The target is the small ribosomal subunit protein bS6 from a Chloroflexota bacterium: MSKNRIYELTVLIHPQLEEDARKQLVEQITKMVSVGEGADEQIAVTHWGSRSMAYEIKNSREAYYVYFEGPMDGSKIREVERQFTYNDDILRYLFVRKED
The binder is an antibody Fv, given as its heavy chain (HC) and light chain (LC) variable domains, and it started as: VH: QVQLVQSGAEVKKPGASVKVSCKASGYTDDLVVINWVRQAPGQGLEWMGWIIPLIGRTNYAQKVQGRVTMTADTSTSTAYMDLRSLRSDDTAVYYCARPSGEGHYLKLYRMGVWGQGTTVTVSS VL: DIVMTQTPLSLSVTPGQPASISCKSSQSLVASAGETLLYWYLQKPGQPPQLLIYEASNRFSGVPDRFSGSGSGTDFTLKISRVEAEDVGIYYCMQGVQSPATFGQGTKVEIK

Predicted complex (target, then binder):
């Protein structure tokens, strides 16, 4: 694992998810994208809260937006995206590499 | 059924600025990312940059760095590209483009939805 | 910048016959996440570009199955199994693996 780059990840969570379950999902996502043991603390998490969407996804016109920023393992992103695809509580997500 | 509708054609003199708008209509995904691509007459496509409004990020092609500002207003679902210090070689059709809503995830450069284009003519 | 080189730059095809367009990149288009960030666009006369193929080989929604993309690393091909009149236009490959995103020069496809 030569380099861990800084990534930004935006996740749109289904608003039906209750606060405690949402906190657990956010912790799970943080662990999934972290570069190793103890690296969870290097991921900054910002809750942007509920926002309207112009269209319906999985019977919702709203989403709870969470933003993650920090060092992530690029080699794991494809697997993380697969996990997100199968999670009915995740409506959308976007990874952006912040530096080269 | 997302549609991107751009502002009308502009004629400018060298040294002026132009601001092109790109409004999402019908369906929108909070303008997760908007790319700007231009095409000079008889030439190929040239990527200018993108904006991701929610995270406050922009990324500009080096060729236009320092002269371009990309902004967005998520409350109106409108993105803007402001190009300053115009030169005659900035004459082009300017497109905005974004990922489609196809699939569960979005990629920055999977430009499935394009605006109709805005012709900017820079002449003395 | 990653240079994208298309060949041929112009192609004249009899309706119903196959066409093949090559795109070569100056660097690998495999991102650190493992996907190949190569895209094909068609610009029909008087229209904005439209997406045909994403991530080298996936057809975009609504694109006929006569279009197929293949290749890996630095060498890519777009094939049209049977060219129709509506396929006339300029075809561009594009990489999205590093900034700036860059396009090939375009391949003009015409009907004989």
């Amino acid at each position: 694992m030569s380099k861990n780059r800084i990534y930004e990840l935006t996740v749109l969570i289904h608003p039906q998810l209750e606060e405690d379950a949402r906190k657990q999902l956010v912790e799970q996502i943080t662990k999934m994208v972290s570069v190793g043991e103890g690296a969870d603390e290097q991921i900054a998490v910002t809750h942007w809260g509920s926002r309207s969407m112009a269209y319906e996804i999985k019977n919702s016109r709203e989403a709870y937006y969470v933003y993650f920023e920090g060092p992530m393992d690029g080699s794991k992103i494809r697997e993380v995206e697969r996990q997100f695809t199968y999670n009915d509580d995740i409506l959308r997500y976007l990874f952006v590499r912040k530096e080269d | 059924q997302v549609q991107l509708v751009q502002s009308g054609a502009e004629v400018k003199k060298p040294g002026a600025s132009v601001k092109v708008s790109c409004k999402a209509s019908g369906y929108t995904d909070d303008l997760v990312v908007i790319n700007w691509v231009r095409q000079a007459p008889g030439q190929g496509l040239e990527w200018m940059g993108w904006i991701i409004p929610l995270i406050g990020r922009t990324n500009y092609a080096q060729k236009v760095q320092g002269r371009v500002t990309m902004t967005a207003d998520t409350s109106t679902s409108t993105a803007y590209m402001d190009l300053r210090s115009l030169r005659s070689d900035d004459t082009a059709v300017y497109y905005c483009a974004r990922p489609s809503g196809e699939g569960h995830y979005l990629k920055l450069y999977r430009m499935g939805v394009w605006g109709q284009g805005t012709t900017v003519t820079v002449s003395s | 910048d990653i240079v994208m080189t298309q060949t041929p730059l112009s192609l004249s095809v009899t309706p119903g016959q196959p066409a093949s367009i090559s795109c070569k990149s100056s660097q690998s288009l495999v991102a650190s996440a493992g996907e190949t960030l190569l895209y094909w666009y068609l610009q029909k006369p008087g229209q904005p570009p439209q997406l045909l193929i994403y991530e080298a080989s996936n057809r975009f929604s609504g694109v006929p199955d006569r279009f197929s993309g293949s290749g890996s690393g630095t060498d890519f091909t777009l094939k049209i199994s049977r060219v129709e009149a509506e396929d006339v236009g300029i075809y561009y490959c594009m990489q999205g693996v590093q900034s700036p995103a860059t396009f090939g020069q375009g391949t003009k496809v015409e009907i004989k």

Residues are numbered sequentially along each chain, not by an antibody numbering scheme. Every structure and every outcome below was computed by a structure prediction model; nobody measured binding.

The site on bS6 combined three surfaces. Its strands offered R5, Y7, E8, L9, T10, L12, W48, R51, Y65, Y67 and the run from L91 to R97. Its helices offered G74, S75, I77, R78, E81, F84 and T85, and its loops M53, A54, Y55, N87, I90 and K98. The site was therefore rich in arginine, with acidic spots at E8 and E81 and a good deal of aromatic and aliphatic surface. The model could not place the starting antibody on it dependably, so the first baseline came without a trustworthy list of contacts.

Step 1 made the mutation D to K at position 29 of HC, in CDR-H1. It was predicted to weaken binding, and D29 stayed. Neither version was placed reliably, so no contacts can explain the result. One plausible inference is that a positive side chain suits a site with so many arginines less well than a negative one.

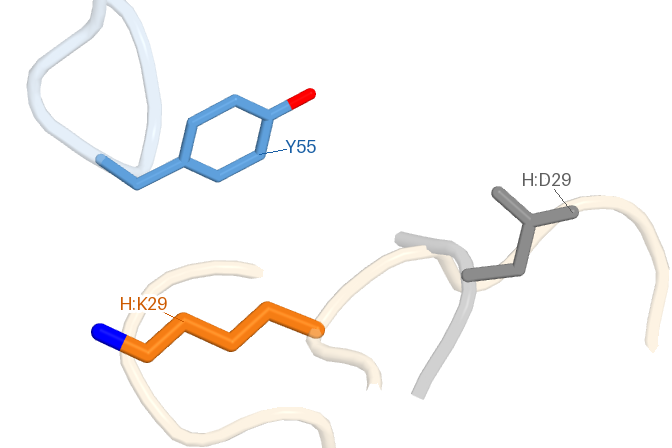
Close-up of HC D29K, with the old side chain in gray, the new one in orange and the target's Y55 in blue, the old binder being laid onto the new pose. Each close-up shows one of several predicted models, with close polar atoms joined by dashes; the text follows the consensus of the predictions, so the two can differ.

Step 2 changed H to K at position 104 of HC, in CDR-H3. Predicted affinity increased, and K104 joined the baseline. H104 had no dependable contacts to compare, but K104 came with a clear set: its side chain hydrogen-bonded to the backbone of the target's F84, T85, N87 and I90 and lay against L91 and Y93, while its own backbone paired with that of Y93. The target's K58 was nearby, an unfavorable like charge. The likely reason for the gain is that a long, charged side chain could reach several polar backbone groups at once.

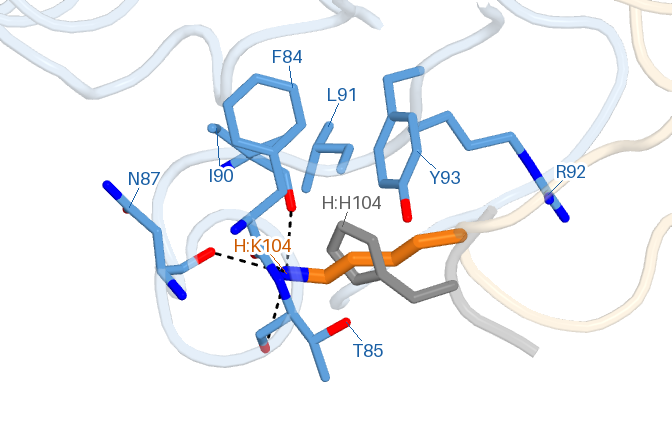
Close-up of HC H104K with the target's F84, T85, N87, I90, L91, R92 and Y93.

Step 3 paired G to E at position 103 of HC, in CDR-H3, with Q to H at position 98 of LC, in CDR-L3. The pair was predicted to be advantageous, and both mutations were carried forward. The direct contacts hardly changed. Residue 103 hydrogen-bonded to the target's R92 through its backbone before and after, and LC residue 98 only grazed R97 in both versions. Elsewhere, HC V33 came to rest on L94 and HC L106 gained a backbone pairing with Y93, while K104 lost its packing against Y93. These shifts do not show which mutation helped, or why.

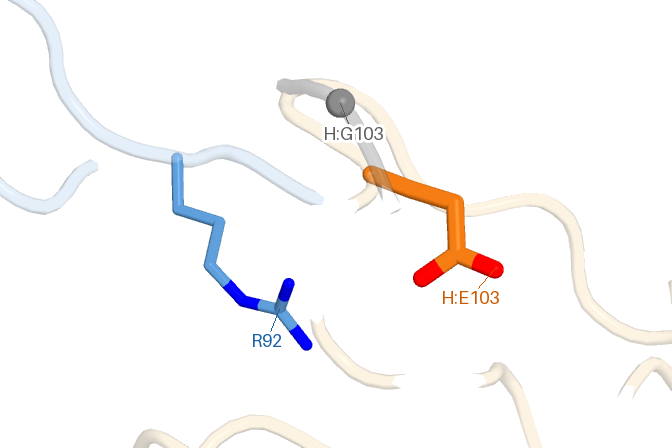
Close-up of HC G103E with the target's R92.

Step 4 combined L to R at position 54 of HC, in CDR-H2, with E to D at position 102 of HC, in CDR-H3. Together they were predicted to be severely damaging, and the baseline was kept. L54 had been lying against the target's W48 and Y65, and E102 had made slight contact with R92. The double mutant could not be placed dependably, so its new contacts are unknown. A charged arginine in place of a greasy leucine on an aromatic patch, with R51 close by, is a reasonable suspect, but this step alone could not separate the two changes.

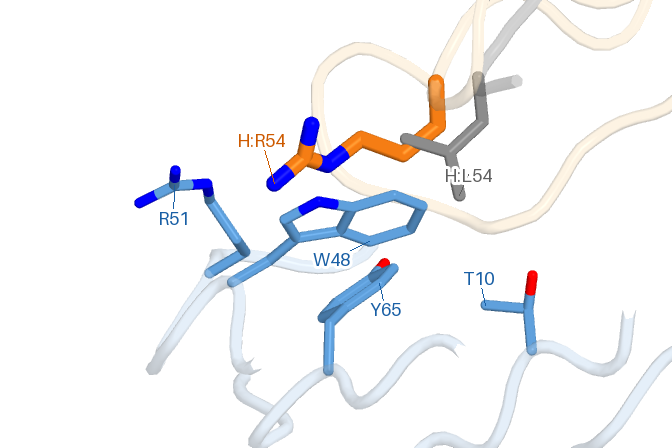
Close-up of HC L54R with the target's T10, W48, R51 and Y65.

Step 5 tried I to Y at position 55 of HC, in CDR-H2. It was predicted to be tolerated, with no real change in affinity, and I55 remained. The isoleucine had rested on the target's W48 and Y67. The tyrosine kept both contacts and added packing and a hydrogen bond to E8. An aromatic ring with a hydroxyl group evidently fitted here, yet the extra contacts brought no predicted gain.

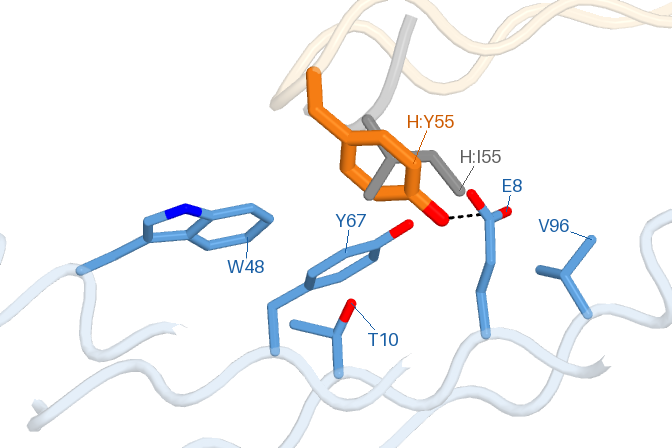
Close-up of HC I55Y, made singly, with the target's E8, T10, W48, Y67 and V96.

Step 6 joined Y to K at position 105 of HC, in CDR-H3, to S to D at position 32 of LC, in CDR-L1. Predicted affinity increased, and both entered the baseline. Y105 had packed against the target's Y93; K105 still did, and also formed a salt bridge with E81. S32 had only brushed Y7, G74 and S75, whereas D32 formed salt bridges with R5 and R97 and a hydrogen bond to Y7. Each new charge faced its opposite on the target, which probably explains the gain, though the share owed to each mutation is unknown.

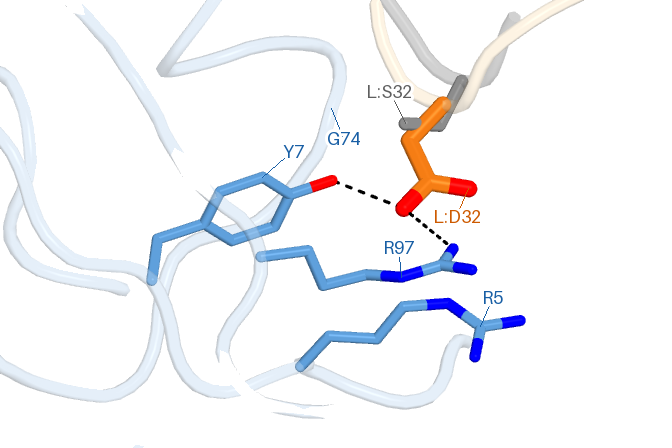
Close-up of LC S32D with the target's R5, Y7, G74 and R97.

Step 7 combined I to V at position 52 of HC, in CDR-H2, with A to F at position 33 of LC, in CDR-L1. The pair was predicted to weaken binding and was dropped. I52 had packed on the target's L94, and the smaller valine made only light contact there. F33 kept what A33 had, namely packing on I77 and a backbone hydrogen bond to R78, so its larger ring added no listed contact. HC R57 also lost a hydrogen bond to the backbone of K98. The thinner packing at position 52 may have contributed, but the two mutations were not tested apart.

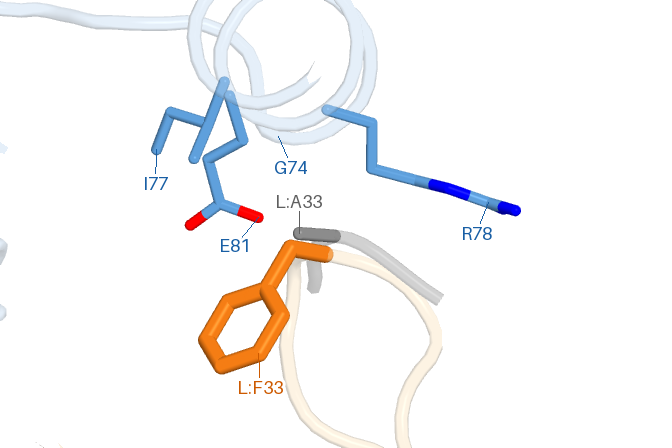
Close-up of LC A33F with the target's G74, I77, R78 and E81.

Step 8 changed two neighbors in CDR-L1 of LC, D to L at position 32 and A to G at position 33. Predicted affinity decreased, and the baseline stood. L32 gave up the salt bridges to the target's R5 and R97 and the hydrogen bond to Y7, keeping only slight contact with Y7, G74 and R78. G33 lost the packing on I77 and the backbone hydrogen bond to R78. Leucine cannot answer the charge of two arginines, which is a likely part of the cost, but the change at position 33 may have added to it.

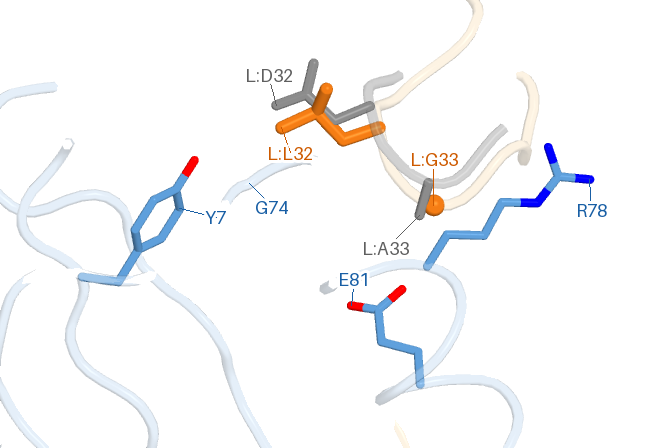
Close-up of LC D32L and A33G with the target's Y7, G74, R78 and E81, the old binder being laid onto the new pose.

Step 9 placed I for G at position 26 of HC, in CDR-H1, and M for L at position 106 of HC, in CDR-H3. This pair was predicted to weaken binding and was not kept. M106 reproduced every contact of L106: packing on the target's R92 and L94 and backbone pairing with Y93. Residue 26 had no steady contact in either version. The losses lay elsewhere, including the salt bridge from HC D30 to R51 and the backbone hydrogen bond from HC G101 to R92. Bulk in place of glycine might have disturbed CDR-H1, but the contacts do not settle the matter.

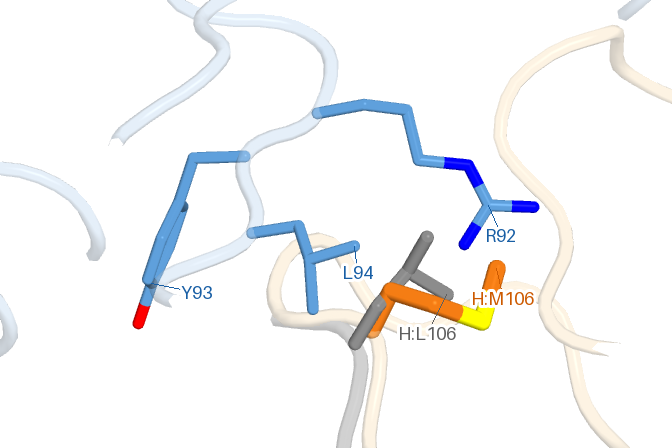
Close-up of HC L106M with the target's R92, Y93 and L94.

Step 10 replaced Y with L at position 109 of HC, near the end of CDR-H3. The mutation was predicted to be severely damaging, and Y109 stayed. Neither residue touched the target steadily, so the effect must have been indirect. HC D29 and D30 lost their salt bridges with R92 and R51, and HC L31 lost its packing on T10. A few contacts appeared in exchange, among them HC L108 against L94. Perhaps the aromatic ring of Y109 helped hold the binding loops in shape, a role that leucine did not fill.

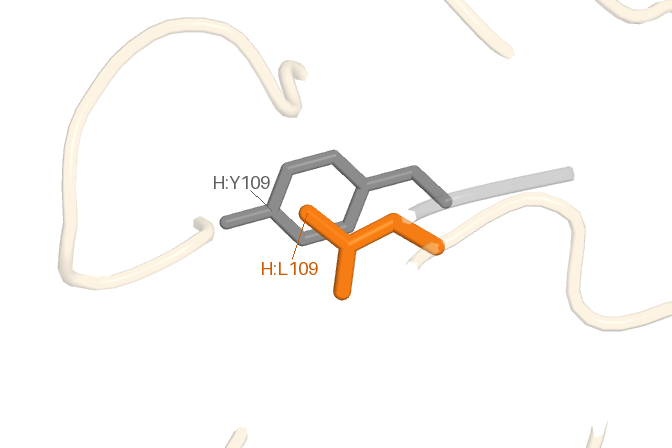
Close-up of HC Y109L, where no target residue is close enough to be drawn.

Step 11 brought back I to Y at position 55 of HC, this time with I to Y at position 34 of HC, in CDR-H1. The pair was predicted to strengthen binding, and both tyrosines joined the baseline. Y55 packed on the target's E8, T10, W48, Y67 and V96 and hydrogen-bonded to T10, where I55 had reached only W48 and Y67. Residue 34 had no steady contact before or after. The broader reach of Y55 is a natural explanation, but the same mutation had been neutral alone in an earlier baseline, so Y34 or the changed background may have mattered too.

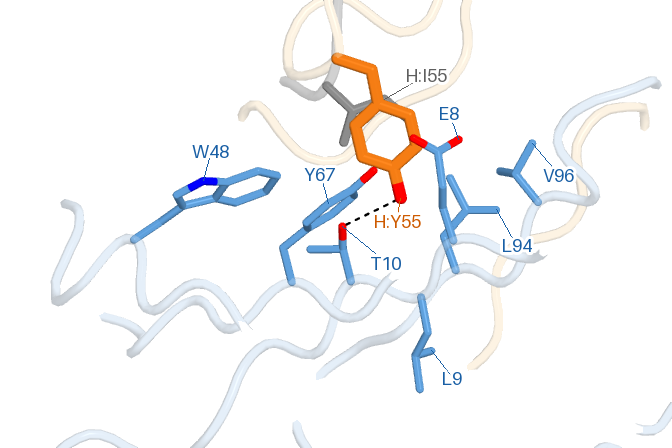
Close-up of HC I55Y, made together with I34Y, with the target's E8, L9, T10, W48, Y67, L94 and V96.

Step 12 swapped L for F at position 31 of HC, in CDR-H1. Predicted affinity decreased, and L31 was retained. F31 packed on the same target residues as L31, namely T10, L12, R92, Y93 and L94, and even gained a backbone hydrogen bond to R92. Meanwhile HC Y55 lost its packing on T10, and HC K107 lost its salt bridge with E81. The larger ring may have crowded its surroundings, so that a local gain was paid for elsewhere.

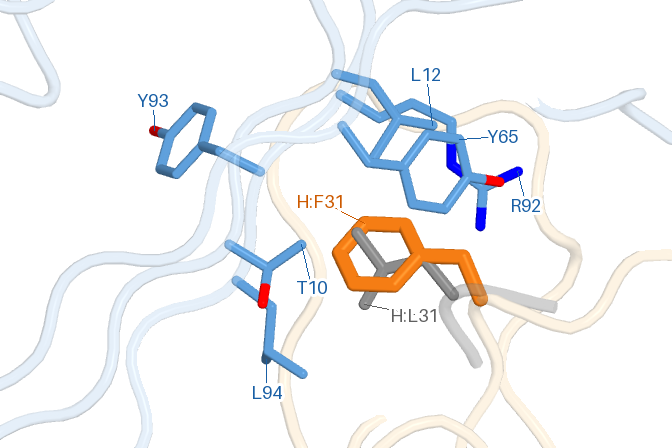
Close-up of HC L31F with the target's T10, L12, Y65, R92, Y93 and L94.

Step 13 tested H to N at position 98 of LC, in CDR-L3. It was predicted to be neutral, and H98 stayed. The histidine had only skimmed the target's R97, while the asparagine hydrogen-bonded to it. Why that extra bond brought no predicted benefit is not clear from the contacts.

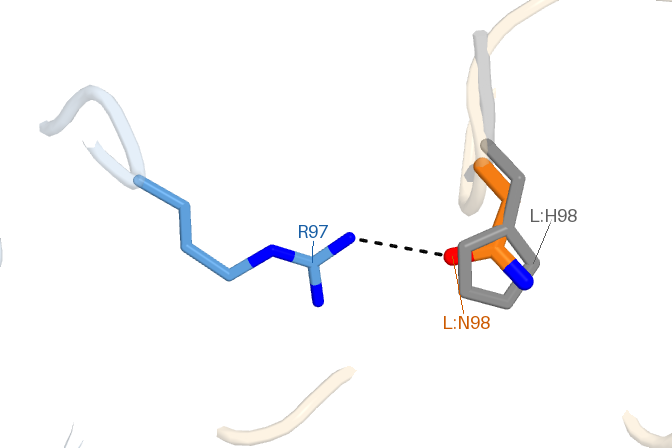
Close-up of LC H98N with the target's R97.

Step 14 joined V to W at position 33 of HC, in CDR-H1, to L to V at position 54 of HC, in CDR-H2. The two were predicted to be severely damaging together, and the baseline was unchanged. W33 packed on the target's L94, which V33 had touched only lightly. V54 still lay against W48 but no longer against Y65, and HC L31 lost its packing on R92 and Y93. The likely trouble is a mismatch of size, with too much bulk at 33, too little at 54, or both.

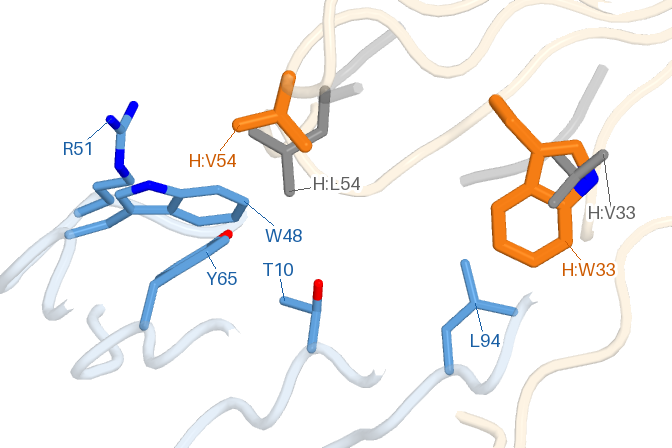
Close-up of HC V33W and L54V with the target's T10, W48, R51, Y65 and L94.

Step 15 made Y to N at position 55 and E to G at position 103, both in HC. The pair was predicted to weaken binding, and the baseline held. N55 kept only faint contact with the target's W48 and Y67, losing the packing on E8, T10 and V96 and the hydrogen bond to T10. G103 kept the backbone hydrogen bond to R92 that E103 had made. The small, polar asparagine could not cover the surface that tyrosine had covered, which probably accounts for some of the loss, although E103 may also have counted.

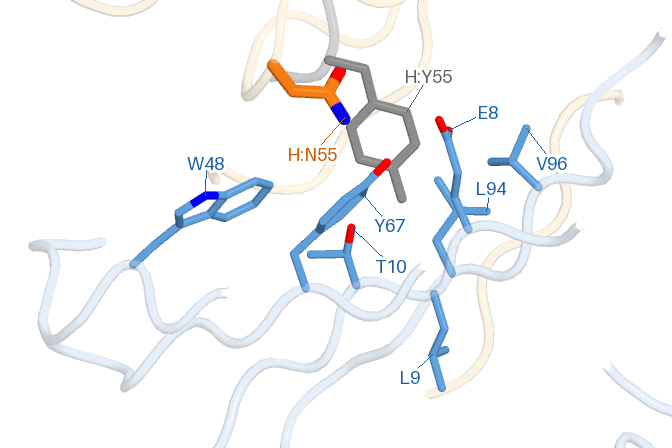
Close-up of HC Y55N with the target's E8, L9, T10, W48, Y67, L94 and V96.

Step 16 returned K to H at position 104 of HC. Predicted affinity decreased, and K104 was kept. In this baseline the lysine side chain hydrogen-bonded to the backbone of the target's F84, N87 and I90. Histidine retained only the bond to I90, though it packed on F84, I90, L91 and Y93 and preserved the backbone pairing with Y93. The shorter side chain probably gave up more in polar contacts than it gained in packing, in keeping with step 2.

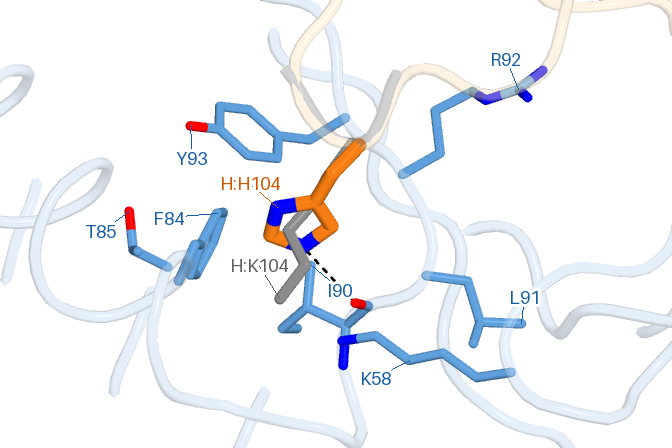
Close-up of HC K104H with the target's K58, F84, T85, I90, L91, R92 and Y93.

Step 17 exchanged D for E at position 29 of HC. The mutation was predicted to be tolerated, with affinity essentially level, and D29 remained. Both acids formed a salt bridge with the target's R92, and only the packing of D29 on R92 was lost. Keeping the negative charge seems to have been enough.

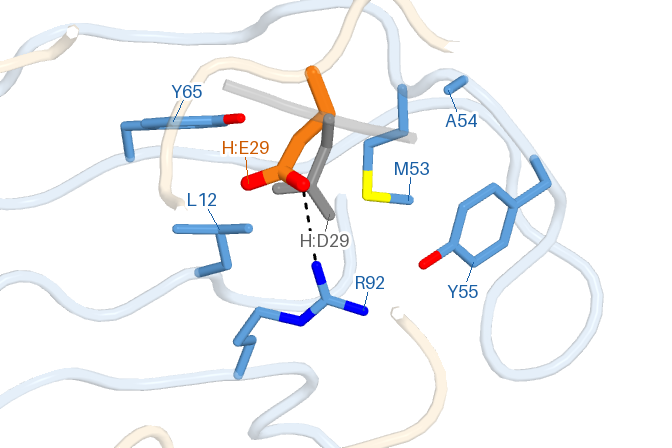
Close-up of HC D29E with the target's L12, M53, A54, Y55, Y65 and R92.

Step 18 made E to D at position 102 of HC by itself. It was predicted to make little difference, and E102 stayed. Either acid made only marginal contact with the target's R92, so there was little to lose. The result also suggests that L54R did most of the damage in step 4, though that test used an earlier baseline.

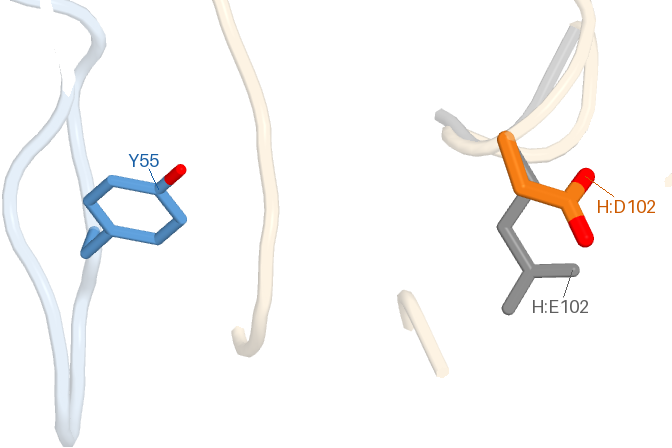
Close-up of HC E102D with the target's Y55.

The best design overall was the baseline set in step 11. It carried Y34, Y55, E103, K104 and K105 in HC and D32 and H98 in LC, and its predicted affinity was far above that of the starting antibody. Unlike the start, it was placed with confidence: VH: QVQLVQSGAEVKKPGASVKVSCKASGYTDDLVVYNWVRQAPGQGLEWMGWIIPLYGRTNYAQKVQGRVTMTADTSTSTAYMDLRSLRSDDTAVYYCARPSGEEKKLKLYRMGVWGQGTTVTVSS VL: DIVMTQTPLSLSVTPGQPASISCKSSQSLVADAGETLLYWYLQKPGQPPQLLIYEASNRFSGVPDRFSGSGSGTDFTLKISRVEAEDVGIYYCMQGVHSPATFGQGTKVEIK

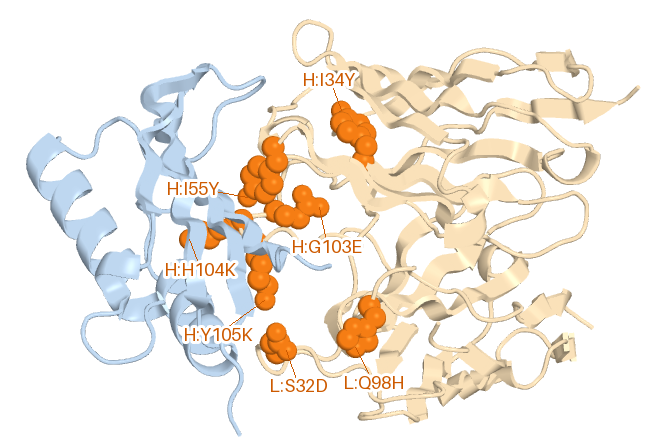
The whole final complex, with the target in pale blue, the binder in pale orange and the side chains that differ from the start as orange spheres.

What do the predictions favor against this face of bS6? At the target's arginines they favor acids. HC D29 met R92, and glutamate served there about as well, while lysine did worse. HC D30 met R51, and LC D32 met R97 and Y7; losing D32 was unfavorable, though only tested alongside a second mutation.

Around F84, N87 and I90, the predictions favor a lysine at HC 104, long enough to hydrogen-bond to the target's backbone; histidine was poorer in both comparisons. Near E81 they favor positive charge, supplied by K107 and perhaps K105, whose benefit was never separated from that of D32.

The surface around W48, Y65 and Y67 calls for well-sized, largely nonpolar side chains. Leucine at HC 54 is the safest choice, since both replacements, arginine and valine, came in pairs that fared very badly. Tyrosine at HC 55 covers the most surface, but its value rests on paired mutations and was not evident when it was tested alone. Leucine at HC 31 is favored over phenylalanine.

Some positions matter without touching the target: Y109 of HC is best left alone. Others are forgiving, such as HC 102 for either acid and LC 98 for histidine or asparagine. The things to avoid are positive charge facing the arginines, lost packing on the aromatic patch, and added bulk where the fit is already close. An extra contact is not a gain in itself, as several steps showed.